Designing a minibinder against glycine hydroxymethyltransferase

A lone tyrosine, set in a helix beside a phenylalanine, is the most distinctive residue of this site on glycine hydroxymethyltransferase from Protostomia (the sequence may be one domain of the enzyme). Everything said here about binding comes from computed structures and outcomes, not from measurement.

Target: MFLFPGPHNHTIAAIAVALKQCLTNEFVEYSRQVIKNAKALSDRLIHHGYAIATGGTDNHLCLVDLRPKGLEGSRIETVLDLAHIACNKNTCPGDVSAFRPGGIRLGTPALTSRGFKEEDFVQVADFIHEGIEIFNKHKSNAGKTIKEFKEFVEKDQAFKDEIRGLGERVEKFTDKFDIPGNDEI

Starting binder: MRRRRIPFGEADTPEVRELEKVVREVGRENGAPESKINVMAALVRAFLADEGPDYLIRILLKLAS

This is the structural model for those sequences.
């Protein structure tokens, strides 16, 4: 393997050393919890009526297909972000264009590293569902273009009040999982 | 601090892709199963979106202990 000098070479080497140390029984337990949490998240979203696009070969993530509900991944990504739920828009099988991704991708490793368990991911699924239902309630006002949607998000007061209320509940819920000291800088 | 956020976001930059190659190489050299390698790659992508490499190292060392 050829290593070329560049910025952050020492950082990459430090990460590689830390990765080698993660080959322990504790990391095996973490990896299993990640998979259990992805299952809990997926099962709860299925309970709420969402189509899950992947058949489980990617056991650490949940790809939600929003197309059966007439929704689009970019808009839902923006809506959930306003409620303090960061996610990624993602194309689904059969999408012809990355400009209109059909879904969102929800990976569980980061939250699991913060101590989230299956029951916590059930609550996360419920928050995601509520955020989408808030948008559904107001989506006739959201327009068809990127510009119209941005204006809706900025100016529709009823939507803003509801999504802000959800965001406050999300913040309160996640507050108990913070790692002390590292988040204040 | 992510302001009490649920962080499903993942980075996809050239630096992150290069680091993902390192994750997969280290995993193969140590005989790790594909599912474990995929989890590690996802963790790297998630933390580099929001926290940065120093915090990632601290989390990895915590998980290794």
């Amino acid at each position: 393997m050829f290593l070329f000098p560049g910025p952050h070479n020492h950082t990459i080497a430090a990460i590689a050393v830390a990765l080698k140390q993660c080959l322990t029984n504790e990391f095996v337990e973490y990896s299993r919890q990640v998979i259990k949490n992805a299952k809990a998240l997926s099962d709860r979203l299925i309970h709420h009526g969402y189509a899950i696009a992947t058949g489980g070969t990617d056991n650490h993530l949940c790809l939600v297909d929003l197309r059966p509900k007439g929704l689009e991944g970019s808009r839902i990504e923006t809506v959930l972000d306003l409620a303090h739920i960061a996610c990624n828009k993602n194309t689904c099988p059969g999408d012809v264009s990355a400009f209109r991704p059909g879904g969102i991708r929800l990976g569980t490793p980061a939250l699991t590293s913060r101590g989230f368990k299956e029951e916590d991911f059930v609550q996360v699924a419920d928050f995601i569902h509520e955020g989408i239902e808030i948008f559904n309630k107001h989506k006739s006002n959201a327009g068809k273009t990127i510009k119209e949607f941005k204006e809706f998000v900025e100016k529709d007061q009823a939507f803003k009040d509801e999504i802000r209320g959800l965001g406050e509940r999300v913040e309160k819920f996640t507050d108990k999982f913070d790692i002390p000291g590292n988040d204040e800088i | 601090m992510r302001r009490r956020r649920i962080p499903f976001g993942e980075a996809d930059t050239p630096e992150v892709r290069e680091l993902e190659k390192v994750v997969r190489e280290v995993g193969r050299e140590n005989g790790a199963p594909e599912s474990k390698i995929n989890v590690m790659a996802a963790l790297v992508r998630a933390f580099l979106a929001d926290e940065g490499p120093d915090y990632l190292i601290r989390i990895l060392l915590k998980l290794a202990s």

The 65-residue starting binder is the first reference. Each mutant is built on the reference, the best design so far, and compared with it.

The first mutant is F8L, in the binder's N-terminal loop. F8 has no contacts to describe, because the starting design cannot be placed reliably on the target. The predicted effect is positive, and this becomes the reference. L8 makes backbone hydrogen bonds with target A86 and G107 and packs against L106 and V124. Leucine probably suits this hydrophobic spot, helping the loop settle where its backbone can pair.

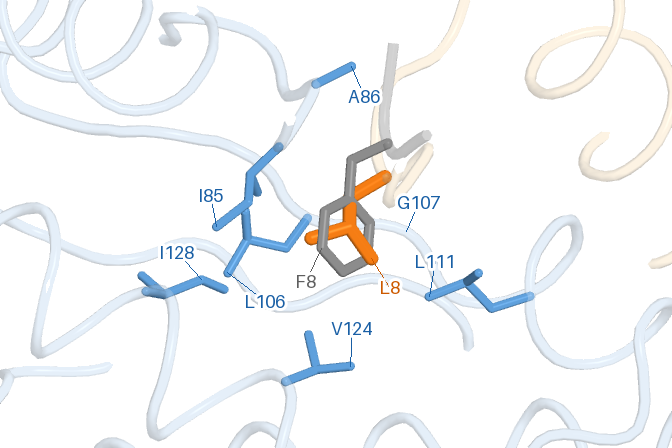
F8L near target A86, L106, G107 and V124, with the old side chain gray, the new one orange and target residues blue. Dashes in these pictures mark polar contacts in a single prediction; some don't hold up in repeat predictions, and the text doesn't count them.

Next come R3K and L43F. Binder R3 hydrogen-bonds to target R114 and T174 through backbone atoms and leans on I179, while L43, in helix 2, lies against target Y30 and P109. The modelled interaction gets weaker. K3 has no steady contact, and F43 keeps the leucine's partners and adds target S113. Lost loop contacts or an awkwardly bulky ring could each be responsible.

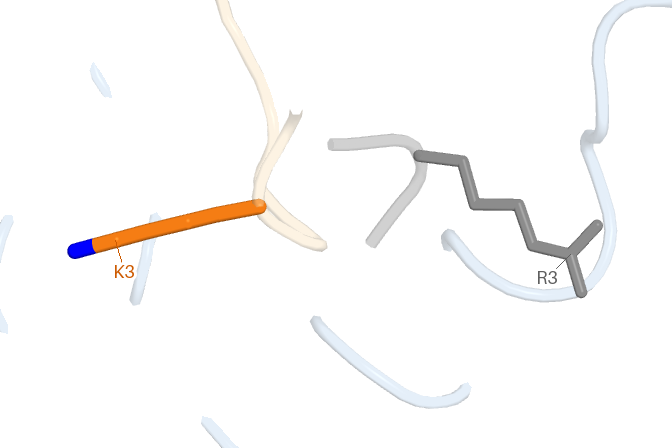
R3K, with the old binder laid onto the new pose and no target residue close enough to draw.

P7F and K36Q replace a loop proline resting on target A110 and L111 and a helix 2 lysine resting on target L23 and F27. The pair is predicted to be beneficial, and both are carried forward. F7 packs on target A86 and Q36 on V28. Binder L8 gains target L111 and V39 gains V34, although R5 loses a salt bridge to target D81 and helix 2 gives up some packing. The binder seems to reseat itself, and neither substitution can be credited alone.

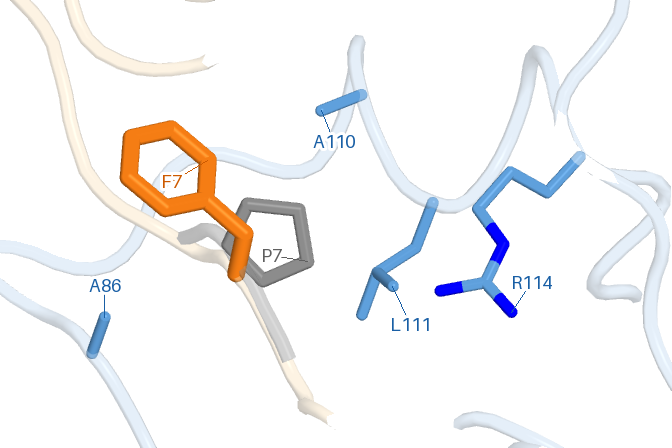
P7F with target A86, A110, L111 and R114.

E15L and V44Y change positions in binder helices 1 and 2 that have no steady contact with the target. Here the predicted effect is negative. L15 reaches target H8 and Y44 reaches target I15, so the new contacts do not explain the result. Touching more of the target is not automatically a gain.

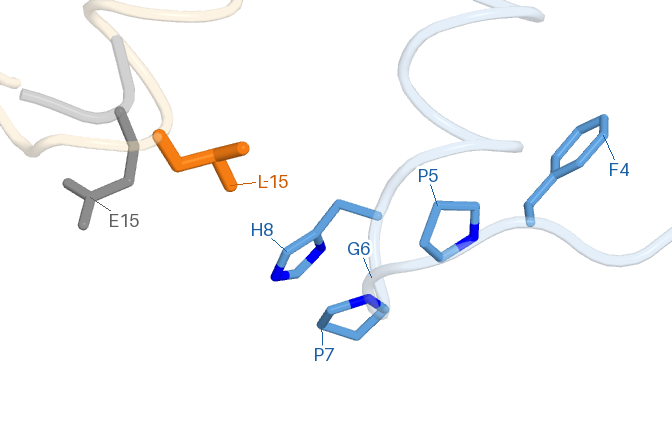
E15L beside target F4, P5, G6, P7 and H8.

R4H alters a loop arginine that packs on target E171, forms salt bridges with E171 and D175, and has a backbone hydrogen bond to T174. It is predicted to be neutral, so the reference stands. H4 keeps the packing and the T174 bond, and hydrogen-bonds to D175. A polar partner for this acidic patch appears sufficient here, even without a full positive charge.

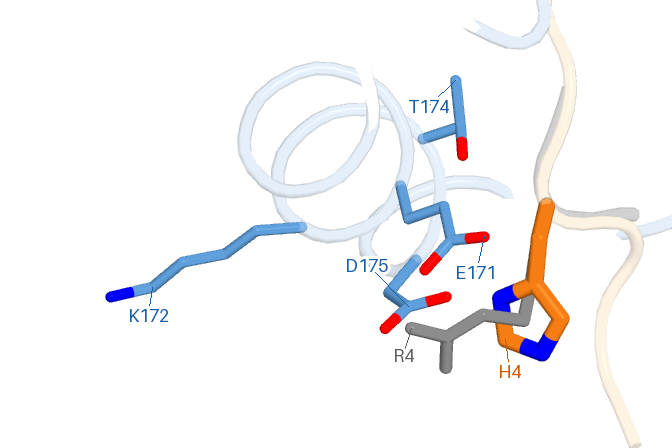
R4H with target E171, K172, T174 and D175.

R3K is now paired with L8S. Binder R3 touches target R114, T174, D175 and I179; L8 pairs with the backbone of target A86 and G107 and packs on L106 and L111. This mutant is predicted to be deleterious. K3 keeps the arginine's partners and adds a salt bridge to D175. S8 keeps the backbone pairing and adds a hydrogen bond to A86, but loses L111. A small polar residue in a greasy spot is the likelier culprit, though it is not tested alone.

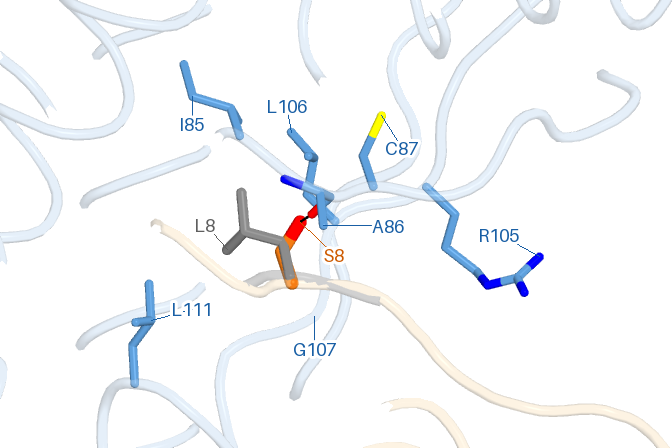
L8S among target A86, R105, L106, G107 and L111.

R45Q and P53S follow. R45, in binder helix 2, hydrogen-bonds to target H60 but sits near the like-charged R105, and P53, in helix 3, rests on target T11. The modelled interaction is essentially unchanged, and neither is kept. Q45 has no steady contact, and S53 only grazes target T11 and I15. Relief from charge repulsion may offset the lost contacts, or both positions may simply matter little.

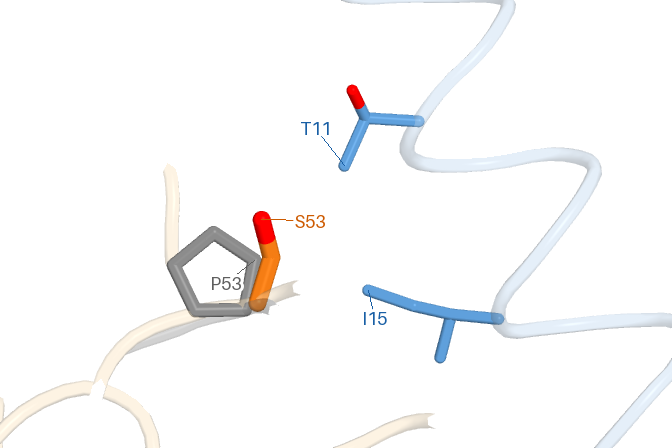
P53S next to target T11 and I15.

R3F puts a ring in place of the arginine that hydrogen-bonds to target R114, T174 and D175 and leans on I179. The predicted effect is neutral, leaving the reference as it is. F3 retains the backbone bond to R114 and the I179 packing, while binder I6 loses touch with target T174. Position 3 apparently does not need a charge.

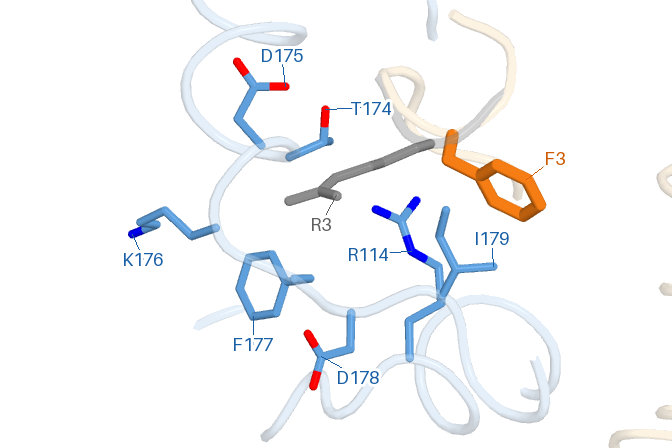
R3F with target R114, T174, D175 and I179.

V39I and L43M both lie in binder helix 2, where V39 touches target Y30, S31, V34 and I35, and L43 touches target Y30 and P109. The modelled interaction gets stronger, and both join the reference. I39 packs on just Y30 and S31, and M43 on F27 and Y30. Flexible methionine may fit against these aromatic rings better than a branched leucine does, but the gain belongs to the pair.

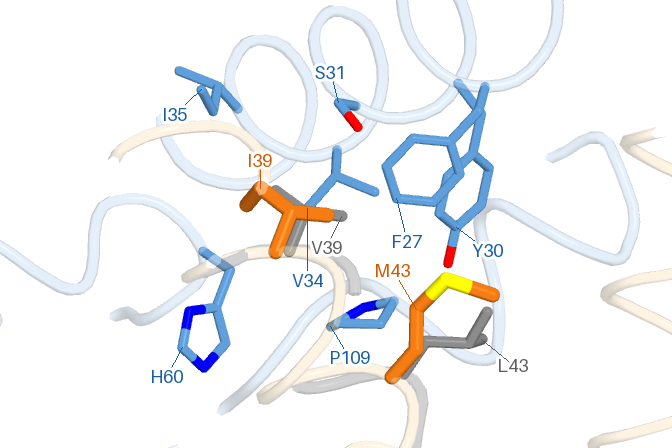
V39I and L43M with target F27, Y30, S31, V34, I35 and P109.

In the next mutant, V16L changes a helix 1 residue with no steady target contact, and Y55H replaces a helix 3 tyrosine lying on target I179. Together they are predicted to be deleterious. Neither L16 nor H55 holds a contact. The smaller, more polar histidine plausibly fails to cover I179, although L16 could also disturb the binder's own packing.

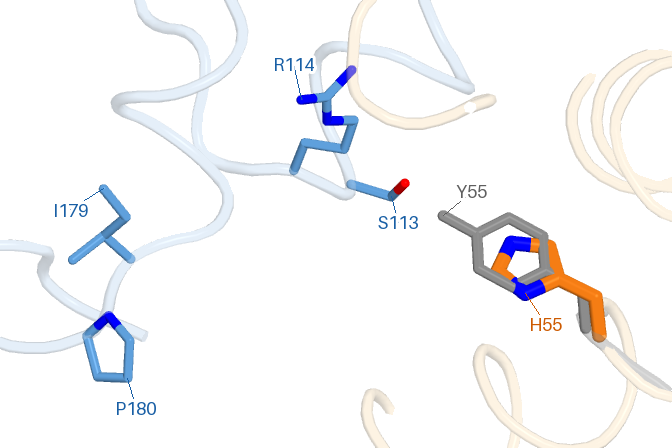
Y55H near target S113, R114, I179 and P180.

R3K is then combined with L60F. In this reference R3 has no steady contact, and binder L60, in helix 3, packs on target A18, L19 and C22. The predicted effect is positive, and both are carried forward. K3 merely brushes target R114 and I179, while F60 lies on target I15 and A18. Binder Y55 gains a hydrogen bond to target S113, I57 gains T11 and L63 gains E26, though A64 leaves Q21 and R4 stops packing on D175. With the gains all in helix 3, the ring probably reseats that helix, but it is not tested alone.

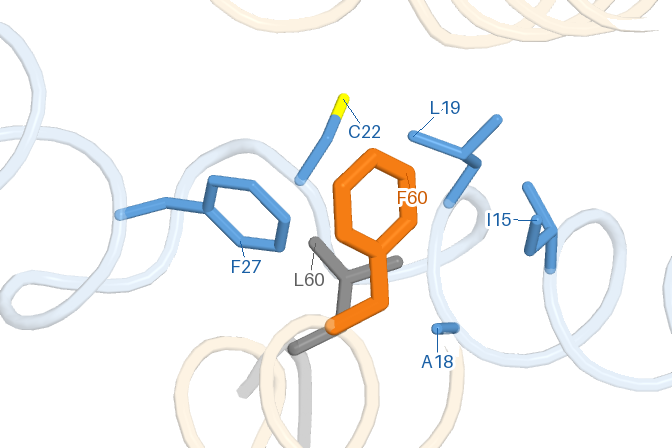
L60F with target I15, A18, L19, C22 and F27.

L56I and K62R also sit in binder helix 3. L56 packs on target I15, and K62 only skims target P180. The modelled interaction gets much weaker. I56 still touches I15, and R62 forms salt bridges with target D178 and D183, but binder R2 loses its hold on D178 and I57 leaves target T11. R62 may compete with R2 for the aspartate, or the beta-branched isoleucine may unsettle the helix.

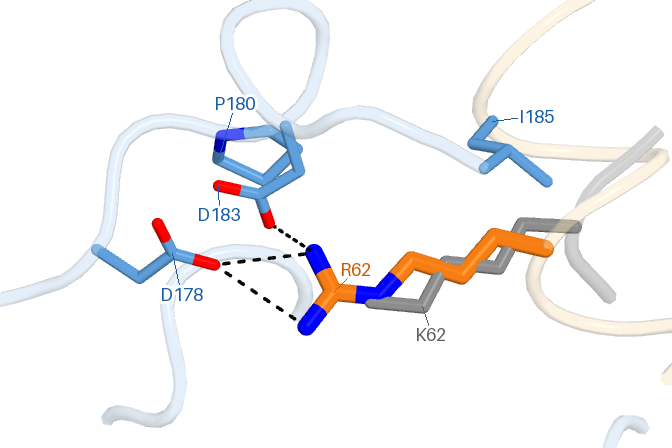
K62R with target D178, P180, D183 and I185.

R4H is tried together with M43L. Binder R4 has salt bridges to target E171 and D175, and M43 lies on target F27 and Y30. The predicted effect is strongly negative. H4 touches E171 and T174 without salt bridges, and L43 trades F27 for P109. Binder R2 loses target D178 and E10 loses H60, although K3 gains contacts. Since R4H alone is neutral in an earlier reference, suspicion falls mainly on M43L, though the histidine may cost more in this setting.

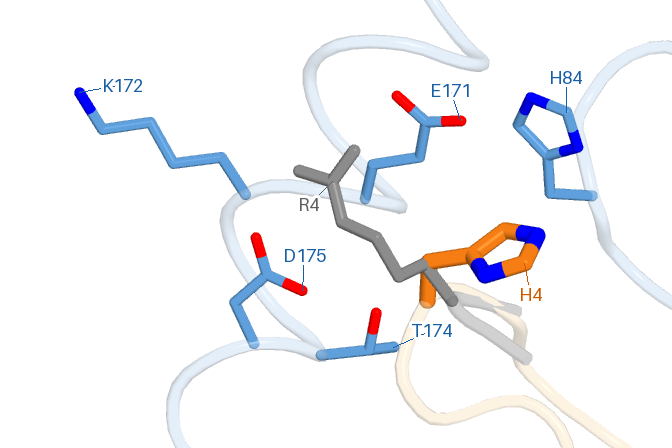
R4H with target H84, E171, K172, T174 and D175.

L8F and M40A replace the loop leucine packed on target L106 and L111 and a helix 2 methionine packed on target L19 and F27. This combination is predicted to be deleterious. F8 touches a wider hydrophobic set, including target I85, F121 and V124, but loses the backbone bond to G107. A40 hardly reaches L19 and F27, and binder E10 and A42 both leave target H60. The ring evidently can be accommodated, but it may displace the loop while alanine leaves a gap.

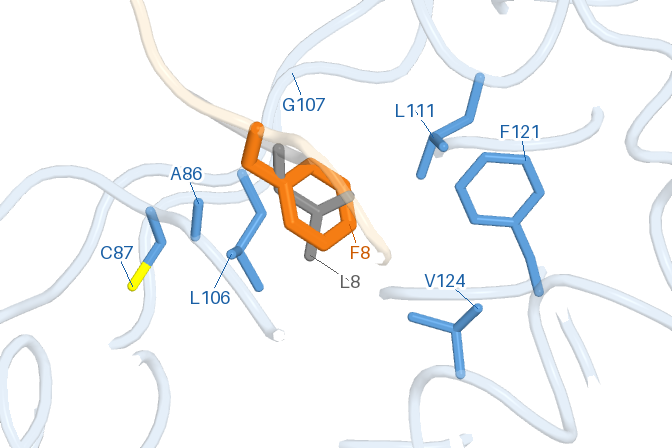
L8F among target A86, L106, G107, L111, F121 and V124.

R5H changes a loop arginine that packs on target H84 and makes a backbone hydrogen bond to R114. The modelled interaction gets weaker. H5 keeps both contacts and adds a hydrogen bond to H84, so its own contacts do not explain the decline. Binder R2 again loses its salt bridge to target D178, which may reflect a shifted loop.

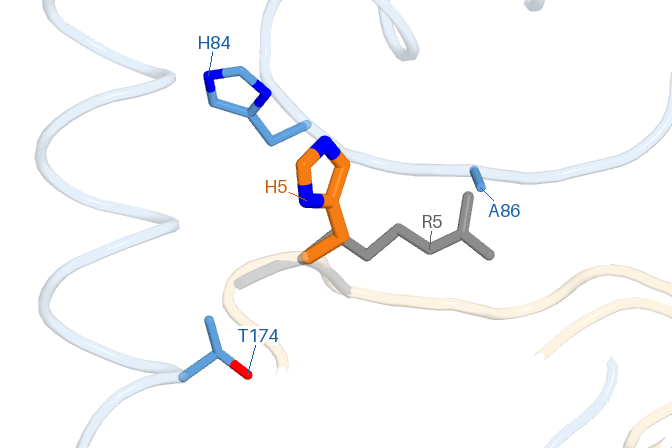
R5H with target H84, A86 and T174.

The best design overall carries R3K, P7F, F8L, K36Q, V39I, L43M and L60F. Its predicted interaction is far stronger than that of the start, and its interface is modelled with confidence.

Final binder: MRKRRIFLGEADTPEVRELEKVVREVGRENGAPESQINIMAAMVRAFLADEGPDYLIRIFLKLAS

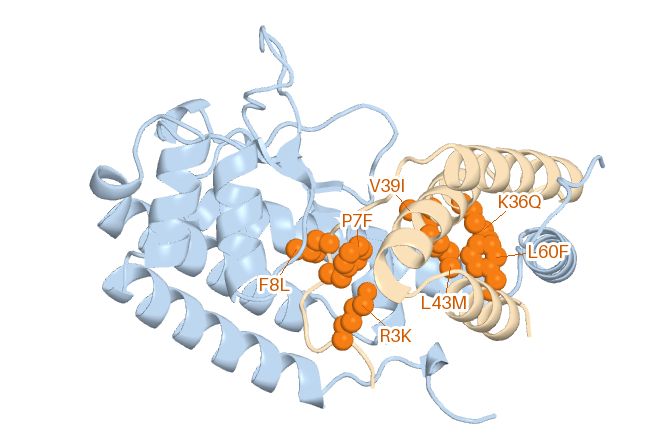
The final complex, with the target pale blue, the binder pale orange and side chains that differ from the start as orange spheres.

The predictions favor an extended binder loop whose backbone, at positions 6, 8 and 9, pairs with target H84, A86 and G107. Its side chains there are hydrophobic, with I6 against target I85, V124, F127 and V170, and a medium-sized L8 against L106 and L111. Around them, the favored design has R2 facing target D178, a positive or polar residue at 4 facing E171 and D175, arginine at 5, and E10 facing R105. Position 3 is tolerant.

On the helices, the predictions favor hydrophobic coverage: binder I39, M40 and M43 around target F27 and Y30, L56 and F60 on target I15, and Y55 on target I179. They argue against histidine at 5 and, less directly because these come in pairs, against serine or phenylalanine at 8, alanine at 40, leucine or phenylalanine at 43, histidine at 55, and I56 with R62. Avoid adding a contact for its own sake, especially if it displaces one already there.